The target was the L,D-transpeptidase from Actinomycetospora.

Target sequence: MNGEDRPVRPRPGRWTARLGAVGTACAATLALGLGTASAQPTAAPAPATTPGTPCAATAKACLDLSGRTAWLTDGAGHVVAGPFAARGGTSRAPTPVGTFTVEKKVKNYWSKEFDAPMPNAVFFQPGIAFHEDSTRIPSNGCVHLSWSASQQFYNALKPGDPVQVVS

Starting nanobody (VHH), numbered sequentially along the chain: QVQLQESGGGLVQPGGSLRLSCAASGSLGSVSNVGWYRQAPGKQREPVAISFLDDTPMYAEPVKGRFTISRDNAQNKVYLQMNSLKPEDTAVYYCWLRDERLDEESWGQGTQVTVSS

Modelled complex:
Amino acid sequence: MNGEDRPVRPRPGRWTARLGAVGTACAATLALGLGTASAQPTAAPAPATTPGTPCAATAKACLDLSGRTAWLTDGAGHVVAGPFAARGGTSRAPTPVGTFTVEKKVKNYWSKEFDAPMPNAVFFQPGIAFHEDSTRIPSNGCVHLSWSASQQFYNALKPGDPVQVVS
Amino acid sequence: QVQLQESGGGLVQPGGSLRLSCAASGSLGSVSNVGWYRQAPGKQREPVAISFLDDTPMYAEPVKGRFTISRDNAQNKVYLQMNSLKPEDTAVYYCWLRDERLDEESWGQGTQVTVSS
């Protein structure tokens, strides 16, 4: 099955303005203390991430779409397995970004929609699963893993486990 | 790229049996997926049976219980035993594999199976 036949939309605008290009100038004002406890500017704390991944410590599966990389994590800030090569969808058939939960697992799923096998399928959205397939060719929204990686995902993940996908 | 060559196709009566064989020019020991597809006249090629390296084979619903895939990694062969054949099983059968190390697929030339009285 090949999902690449649909017309291609131009790429969306850039995202770089949000990422760390801003020089943070706030630190200098902290030097005038009289030993009082600093009243730091109160941004809500960013959720702790699992070191070595872009995902929150609560995730049990982490997918970096632009980095084409996935991990299994323990939900407590530790990488269990990975990095693995991973390949998501195209702009016409994207893998959704966000936080999801594992919905079901099917060891040998036969996709009627695509008339294709999806081995070691771990669903986290309707019609969207991690499964074994080429990690060099984009999908129709599913997440392709090698055989070994997909087997590890299938064995480690359970319905209800948090899955995080970042762009 | 691994080369694949099918054999064992032919003409058979309904209810009969055939055994397809596929010889690979390279090692199957590290091939994650190997199996059989078929293409009936005027239809798209469809998967029939897939053997995974260390897991239970997968079968298309119309062939479950009638077809059995097996692989012999020592001889680099894969087989499809087809029992209780029906006219709707008439197709060209293709051996197929996906080489995980190279992230490539290979297809055989195909072997004709015709089920007719």
């Amino acid at each position: 099955m090949n999902g690449e036949d649909r017309p291609v939309r131009p790429r969306p605008g850039r995202w770089t303005a949000r990422l760390g290009a801003v020089g943070t100038a706030c630190a200098a004002t902290l030097a005038l203390g009289l030993g009082t406890a600093s009243a730091q500017p109160t941004a809500a704390p960013a959720p702790a991430t699992t070191p070595g991944t872009p995902c929150a410590a609560t995730a049990k599966a982490c997918l970096d779409l632009s980095g084409r990389t996935a991990w299994l994590t323990d939900g407590a800030g530790h990488v269990v397995a990975g990095p693995f090569a991973a390949r998501g969808g195209t702009s016409r058939a994207p893998t959704p970004v966000g936080t999801f939960t594992v919905e079901k697992k099917v060891k040998n799923y036969w996709s009627k929609e695509f008339d294709a096998p999806m081995p070691n399928a771990v669903f986290f959205q309707p019609g969207i699963a991690f499964h074994e397939d080429s990690t060099r060719i984009p999908s129709n929204g599913c997440v392709h893993l090698s055989w070994s990686a997909s087997q590890q995902f299938y064995n480690a993940l359970k319905p209800g486990d948090p899955v995080q996908v970042v762009s | 790229q691994v080369q694949l060559q099918e054999s064992g196709g032919g003409l058979v009566q309904p209810g009969g049996s055939l055994r397809l064989s596929c010889a690979a020019s390279g090692s199957l020991g590290s091939v994650s997926n190997v199996g059989w597809y078929r293409q009936a006249p005027g239809k798209q090629r469809e998967p029939v049976a897939i053997s995974f390296l260390d897991d239970t084979p997968m079968y298309a619903e119309p062939v479950k219980g009638r077809f059995t895939i097996s692989r012999d990694n020592a001889q680099n062969k894969v087989y499809l035993q087809m029992n209780s054949l029906k006219p709707e099983d008439t197709a060209v059968y293709y051996c197929w594999l996906r080489d995980e190390r190279l992230d490539e697929e290979s297809w055989g030339q195909g072997t004709q199976v015709t089920v007719s009285s």

All structures and changes in binding described here were predicted by computation, and none was measured.

## Design 1: D54N

The mutation D54N, in the binder's CDR2, gave a poorer predicted binder than the starting nanobody. D54 had only grazed W147 and Q151, on a helix of the target. Asparagine kept nearly the same shape while removing the negative charge, yet the variant could not be placed reliably on the target. Such light contacts did not explain the loss. The starting sequence remained the working design.

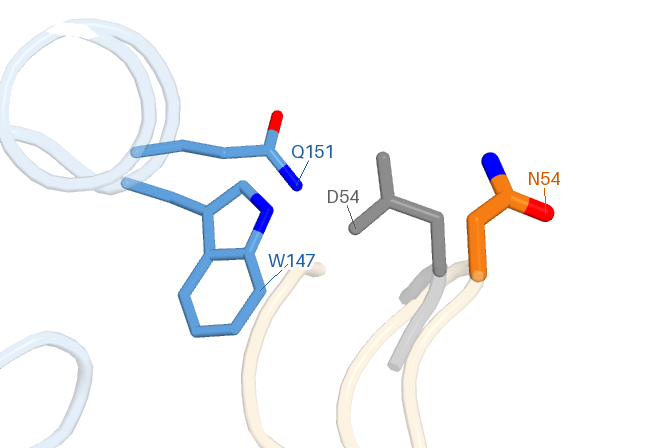
D54N on the earlier pose beside target W147 and Q151, with the old side chain in gray, the new one in orange and target residues in blue. Each close-up shows one of several predicted models, with close polar atoms joined by dashes; the text counts only contacts that most of the models share.

## Design 2: N33V and R98Y

With N33V in CDR1 and R98Y in CDR3, the nanobody was expected to be a weaker binder. Both original residues had engaged target E132, N33 through a hydrogen bond and R98 through a salt bridge, and R98 had also rested against target D133. Valine has no side-chain hydrogen-bonding group and tyrosine no positive charge, so this acidic patch probably lost suitable partners. No dependable binding geometry emerged, and the effects of the two mutations could not be separated. Neither was kept.

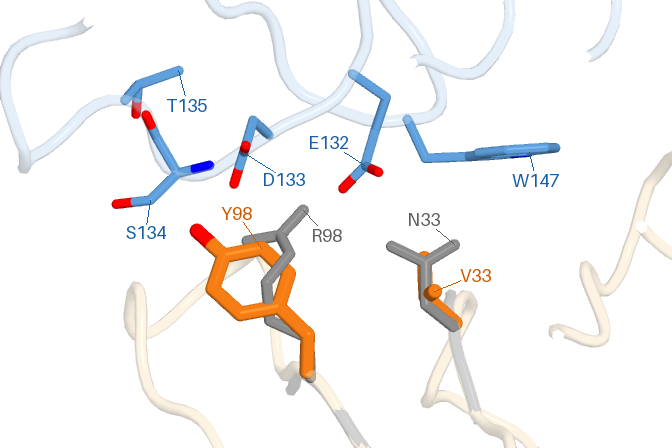
N33V and R98Y on the earlier pose, with target E132, D133, S134, T135 and W147.

## Design 3: D54T

D54T, another substitution at binder position 54, made a poorer predicted binder and was dropped. Threonine put a neutral, branched side chain where aspartate had brushed target W147 and Q151, and the placement of the nanobody became uncertain. Since both asparagine and threonine removed the charge, the carboxylate may have mattered, perhaps to the shape of CDR2, although no contact with the target showed why.

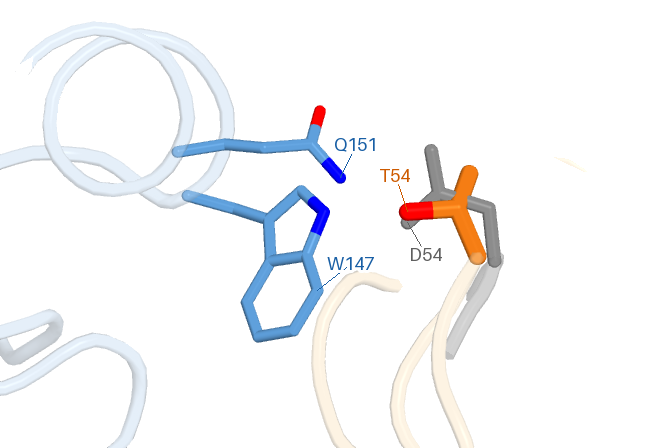
D54T on the earlier pose, near target W147 and Q151.

## Design 4: T56L

The CDR2 variant T56L was expected to be a weaker binder than the working design. Binder T56 had made only glancing contact with target N108. Leucine added nonpolar bulk and removed a hydroxyl, which may have suited this polar edge poorly, but the modelled complex was too uncertain to show what the new side chain did. Threonine stayed.

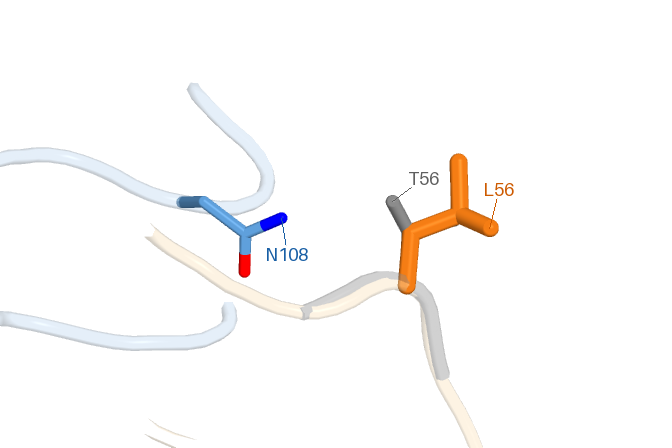
T56L on the earlier pose, next to target N108.

## Design 5: S32L and Y59F

Combining S32L in CDR1 with Y59F in CDR2 produced a poorer predicted binder. Binder S32 had lain against target W147, while binder Y59 had just reached target W110. Neither replacement could be located with confidence at the interface. Leucine may have been too large for the space beside W147, though the loss of the tyrosine hydroxyl could also have contributed. Both mutations were discarded.

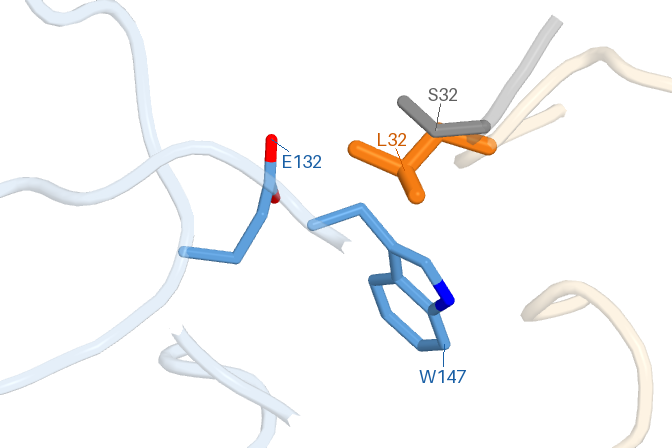
S32L with target E132 and W147.

## Design 6: D55N

D55N, in CDR2, yielded a better predicted binder and became part of the working design. Binder D55 had sat against target K107 and formed a salt bridge with it, whereas N55 had no lasting contact with the target. The nanobody shifted, bringing its R98 against target S134 and its framework residue W107 against target R9, while the hydrogen bond from binder N33 to target E132 was lost.

Giving up a salt bridge was therefore compatible with a predicted gain. Exposed ion pairs often contribute little because water solvates the separate charges well, and removing this one may have let the nanobody settle into a more favorable position.

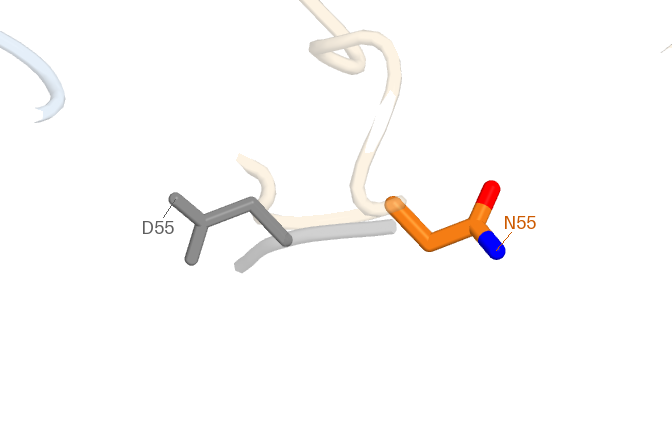
D55N, with the earlier binder laid onto the new pose and no target residue near enough to be drawn.

## Design 7: E105W

With E105W in CDR3, the design was expected to be a much weaker binder. Binder E105 had been close to target D133, so removing its negative charge might have relieved a repulsion. However, the tryptophan variant had no well-defined position on the target. The large ring may have been hard to accommodate, or the glutamate may have had a role that its contacts did not reveal. E105 was retained.

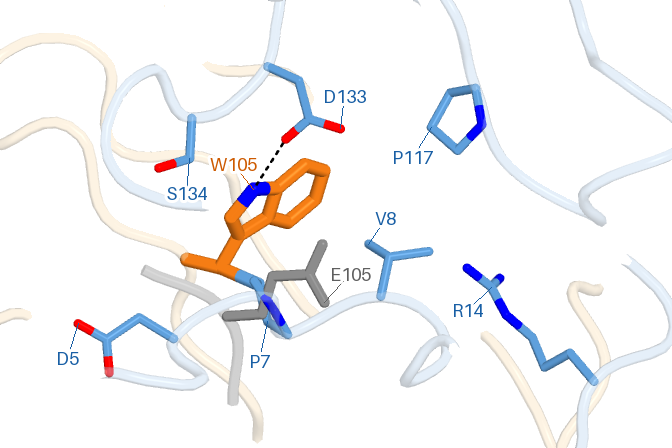
E105W with target residues including D5, P7, V8, D133 and S134.

## Design 8: D54N and D103V

The pair D54N in CDR2 and D103V in CDR3 gave a far poorer predicted binder and was not carried forward. Binder D54 had by now only skimmed target K107 and N108. Binder D103, in contrast, had nestled against a target loop, with a hydrogen bond to S134, a salt bridge to R136 and a hydrogen bond from its own backbone to R136.

Valine could not supply those polar side-chain interactions, and no reliable complex was obtained. D103V was thus a plausible cause, but D54N alone had already been unfavorable in the starting sequence and may have shared the responsibility.

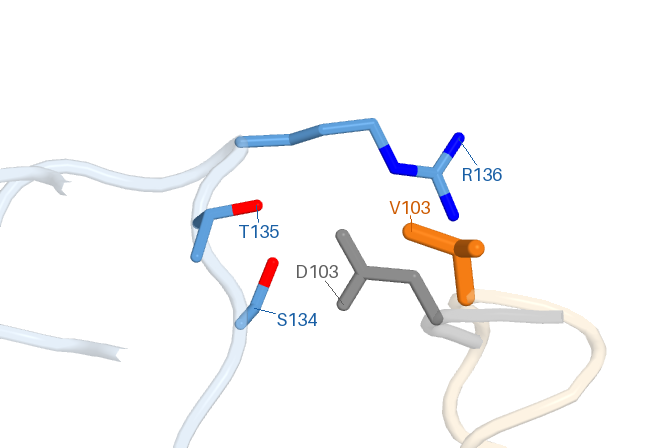
D103V on the earlier pose, with target S134, T135 and R136.

## Design 9: L53E and L102A

L53E in CDR2 together with L102A in CDR3 left the nanobody about as good a predicted binder as before. Binder E53 lay against target W147 as leucine had, possibly through the nonpolar stem of its side chain. Binder L102 had made a backbone hydrogen bond to target R136, which A102 hardly reached. The nanobody also moved, and its W107 parted from target R9. Either both mutations were tolerated or their effects offset each other. The working design was unchanged.

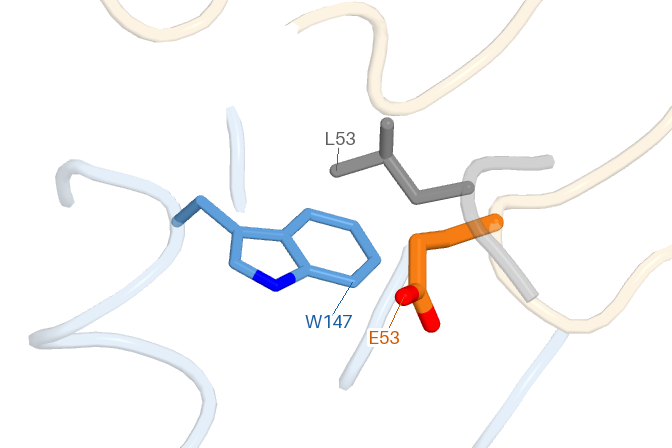
L53E beside target W147.

## Design 10: F52Y and L53P

The neighboring CDR2 mutations F52Y and L53P made a far better predicted binder, and both joined D55N in the working design. Binder F52 had contacted target N108, P117 and P119. After a shift in the pose, Y52 rested on P119 and W147, while P53 kept the contact with W147 that leucine had made. Elsewhere, binder N33 regained its hydrogen bond to target E132, and binder R98 gained a salt bridge with target D133. The salt bridge from binder D103 to target R136 was lost, as was the contact of binder W107 with target R9.

Proline rings stack well on aromatic faces, and proline also restricts the backbone. The new pair may thus have shaped CDR2 to fit W147 while aligning the polar contacts nearby. Neither mutation was tried alone, so the credit belonged to them jointly.

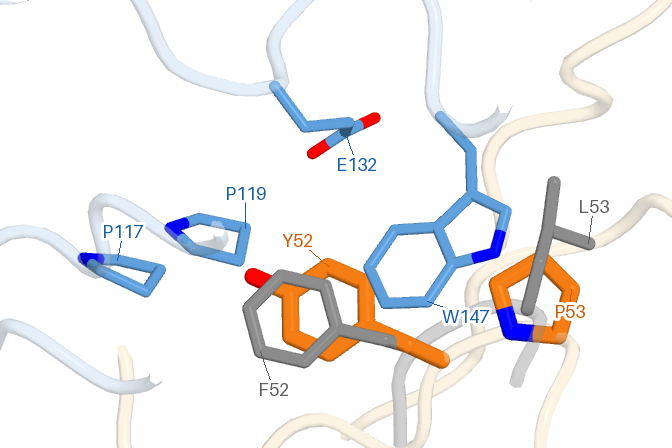
F52Y and L53P, with the earlier binder laid onto the new pose, among target P117, P119, E132 and W147.

## Design 11: Y59D

After Y59D in CDR2, the nanobody was expected to be a binder of about the same strength. Tyrosine and aspartate each made only marginal contact with target W110. That a large aromatic residue could give way to a small acid with so little effect suggested that this position contributed little in the current pose. The working design kept Y59.

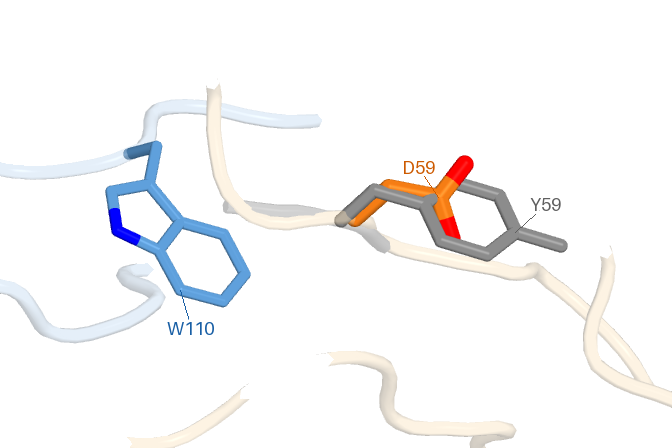
Y59D near target W110.

## Design 12: E105I

A poorer predicted binder resulted from the CDR3 mutation E105I, which was set aside. Neither glutamate nor isoleucine held a persistent contact with the target, and binder Y52 even gained a contact with target E132, so the contacts did not account for the result. Taken with E105W, it suggested that this position preferred a charged or polar side chain to a hydrophobic one.

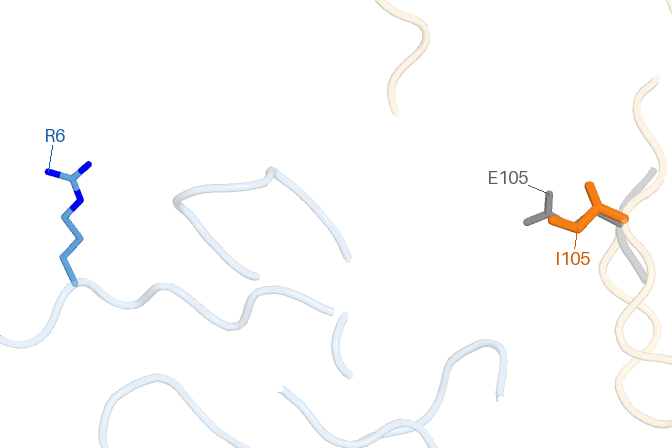
E105I with target R6.

## Design 13: E100Q

The design carrying E100Q in CDR3 was expected to be a stronger binder, and it became the working design. Binder E100 had leaned on target W147 and hydrogen-bonded to its backbone, but it had also pressed against target E132, bringing like charges together. Q100 preserved the interactions with W147 and formed a hydrogen bond to E132. Glutamine has the same reach as glutamate, but its amide is neutral and can donate hydrogen bonds. The gain most likely came from turning a repulsion into an attraction without disturbing the fit.

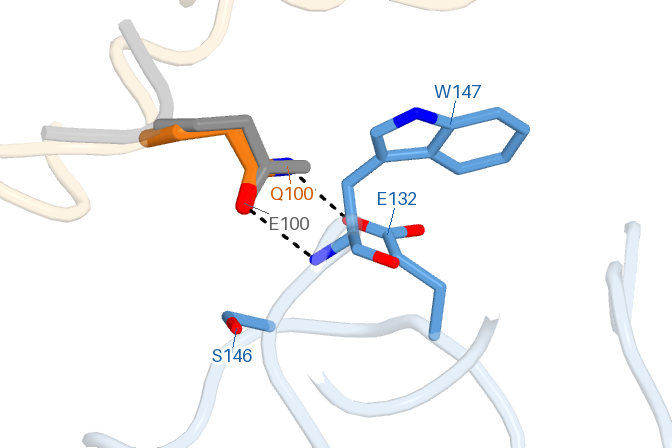
E100Q with target E132, S146 and W147.

## Design 14: Q100H

Changing the same CDR3 position again, with Q100H, led to a poorer predicted binder. H100 still touched target W147, but the hydrogen bonds to target E132 and to the W147 backbone disappeared, and the nanobody shifted. The rigid imidazole ring probably could not place its polar atoms where the more flexible glutamine had. Q100 was kept.

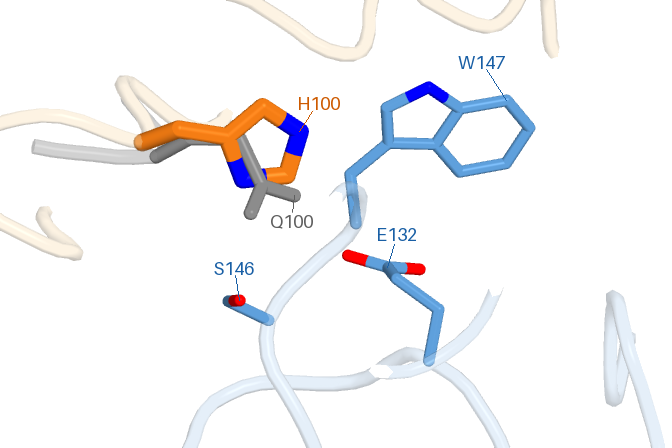
Q100H with target E132, S146 and W147.

## Design 15: D103Y

D103Y, in CDR3, was expected to make the nanobody a weaker binder and was not adopted. Binder D103 had formed a web of hydrogen bonds with target S134, T135 and R136, including the backbone of the latter two. Y103 lay against target S134, R136 and S146 but made none of those bonds, although binder L102 gained a backbone hydrogen bond to R136. A short carboxylate is well suited to accepting hydrogen bonds from the hydroxyls and backbone amides of a loop, and aromatic packing apparently could not substitute for it.

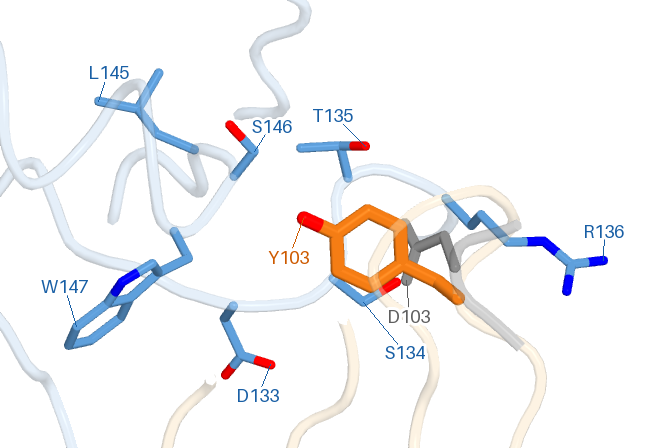
D103Y with target residues including S134, T135, R136 and S146.

## Design 16: Y52E

The CDR2 mutation Y52E gave a poorer predicted binder, so the working design retained tyrosine. Binder E52 reached the same target residues as Y52, P119 and W147, although the pose changed. The difference may have lain in the quality of the contact, since glutamate offered no flat ring and brought a charge next to largely nonpolar surfaces.

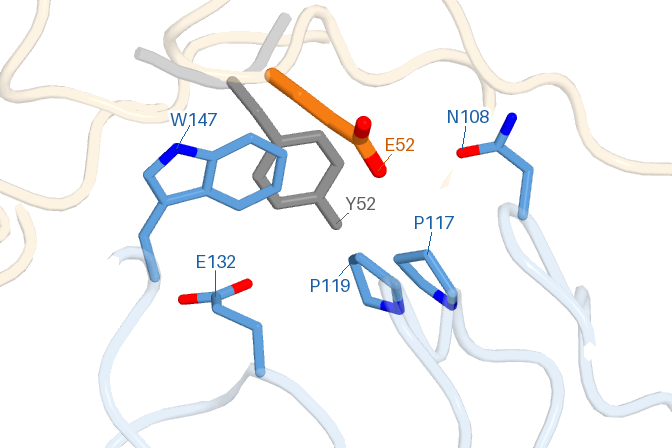
Y52E with target N108, P117, P119, E132 and W147.

## The final design

The best design overall was design 13, which carried F52Y, L53P, D55N and E100Q. It was expected to be a far stronger binder than the starting nanobody, and its interface was modelled with confidence.

Final sequence: QVQLQESGGGLVQPGGSLRLSCAASGSLGSVSNVGWYRQAPGKQREPVAISYPDNTPMYAEPVKGRFTISRDNAQNKVYLQMNSLKPEDTAVYYCWLRDQRLDEESWGQGTQVTVSS

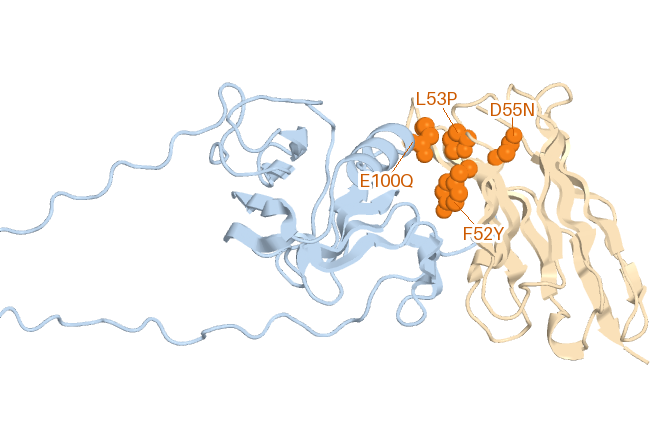
The whole final complex, with the target in pale blue, the binder in pale orange and the side chains that differ from the start as orange spheres.

## What the predictions favored

Around target W147 and P119, the predictions favored ring-shaped side chains, supplied by binder Y52 and P53 as a pair, with D54 also resting on W147. Target W110 and P117 offered a further nonpolar surface, covered by binder P47, I50, M58 and A60, while binder Y37, R45 and W107 met target P7. These latter binder positions were never varied, so their roles rested on the modelled contacts alone.

At the acidic target residues E132 and D133, the preferred partners were hydrogen-bond donors and positive charge, namely binder N33, R98 and Q100. The adjoining target loop from S134 to R136 was best matched by a compact hydrogen-bond acceptor, binder D103. Neutral asparagine was favored over aspartate at binder position 55, even at the cost of a salt bridge.

In the binder, the predictions argued against glutamate at position 52, glutamate or histidine at 100, asparagine or threonine at 54, and leucine at 56. They also disfavored hydrophobic or aromatic replacements for D103 and for E105, which in the final complex formed a salt bridge with target R9.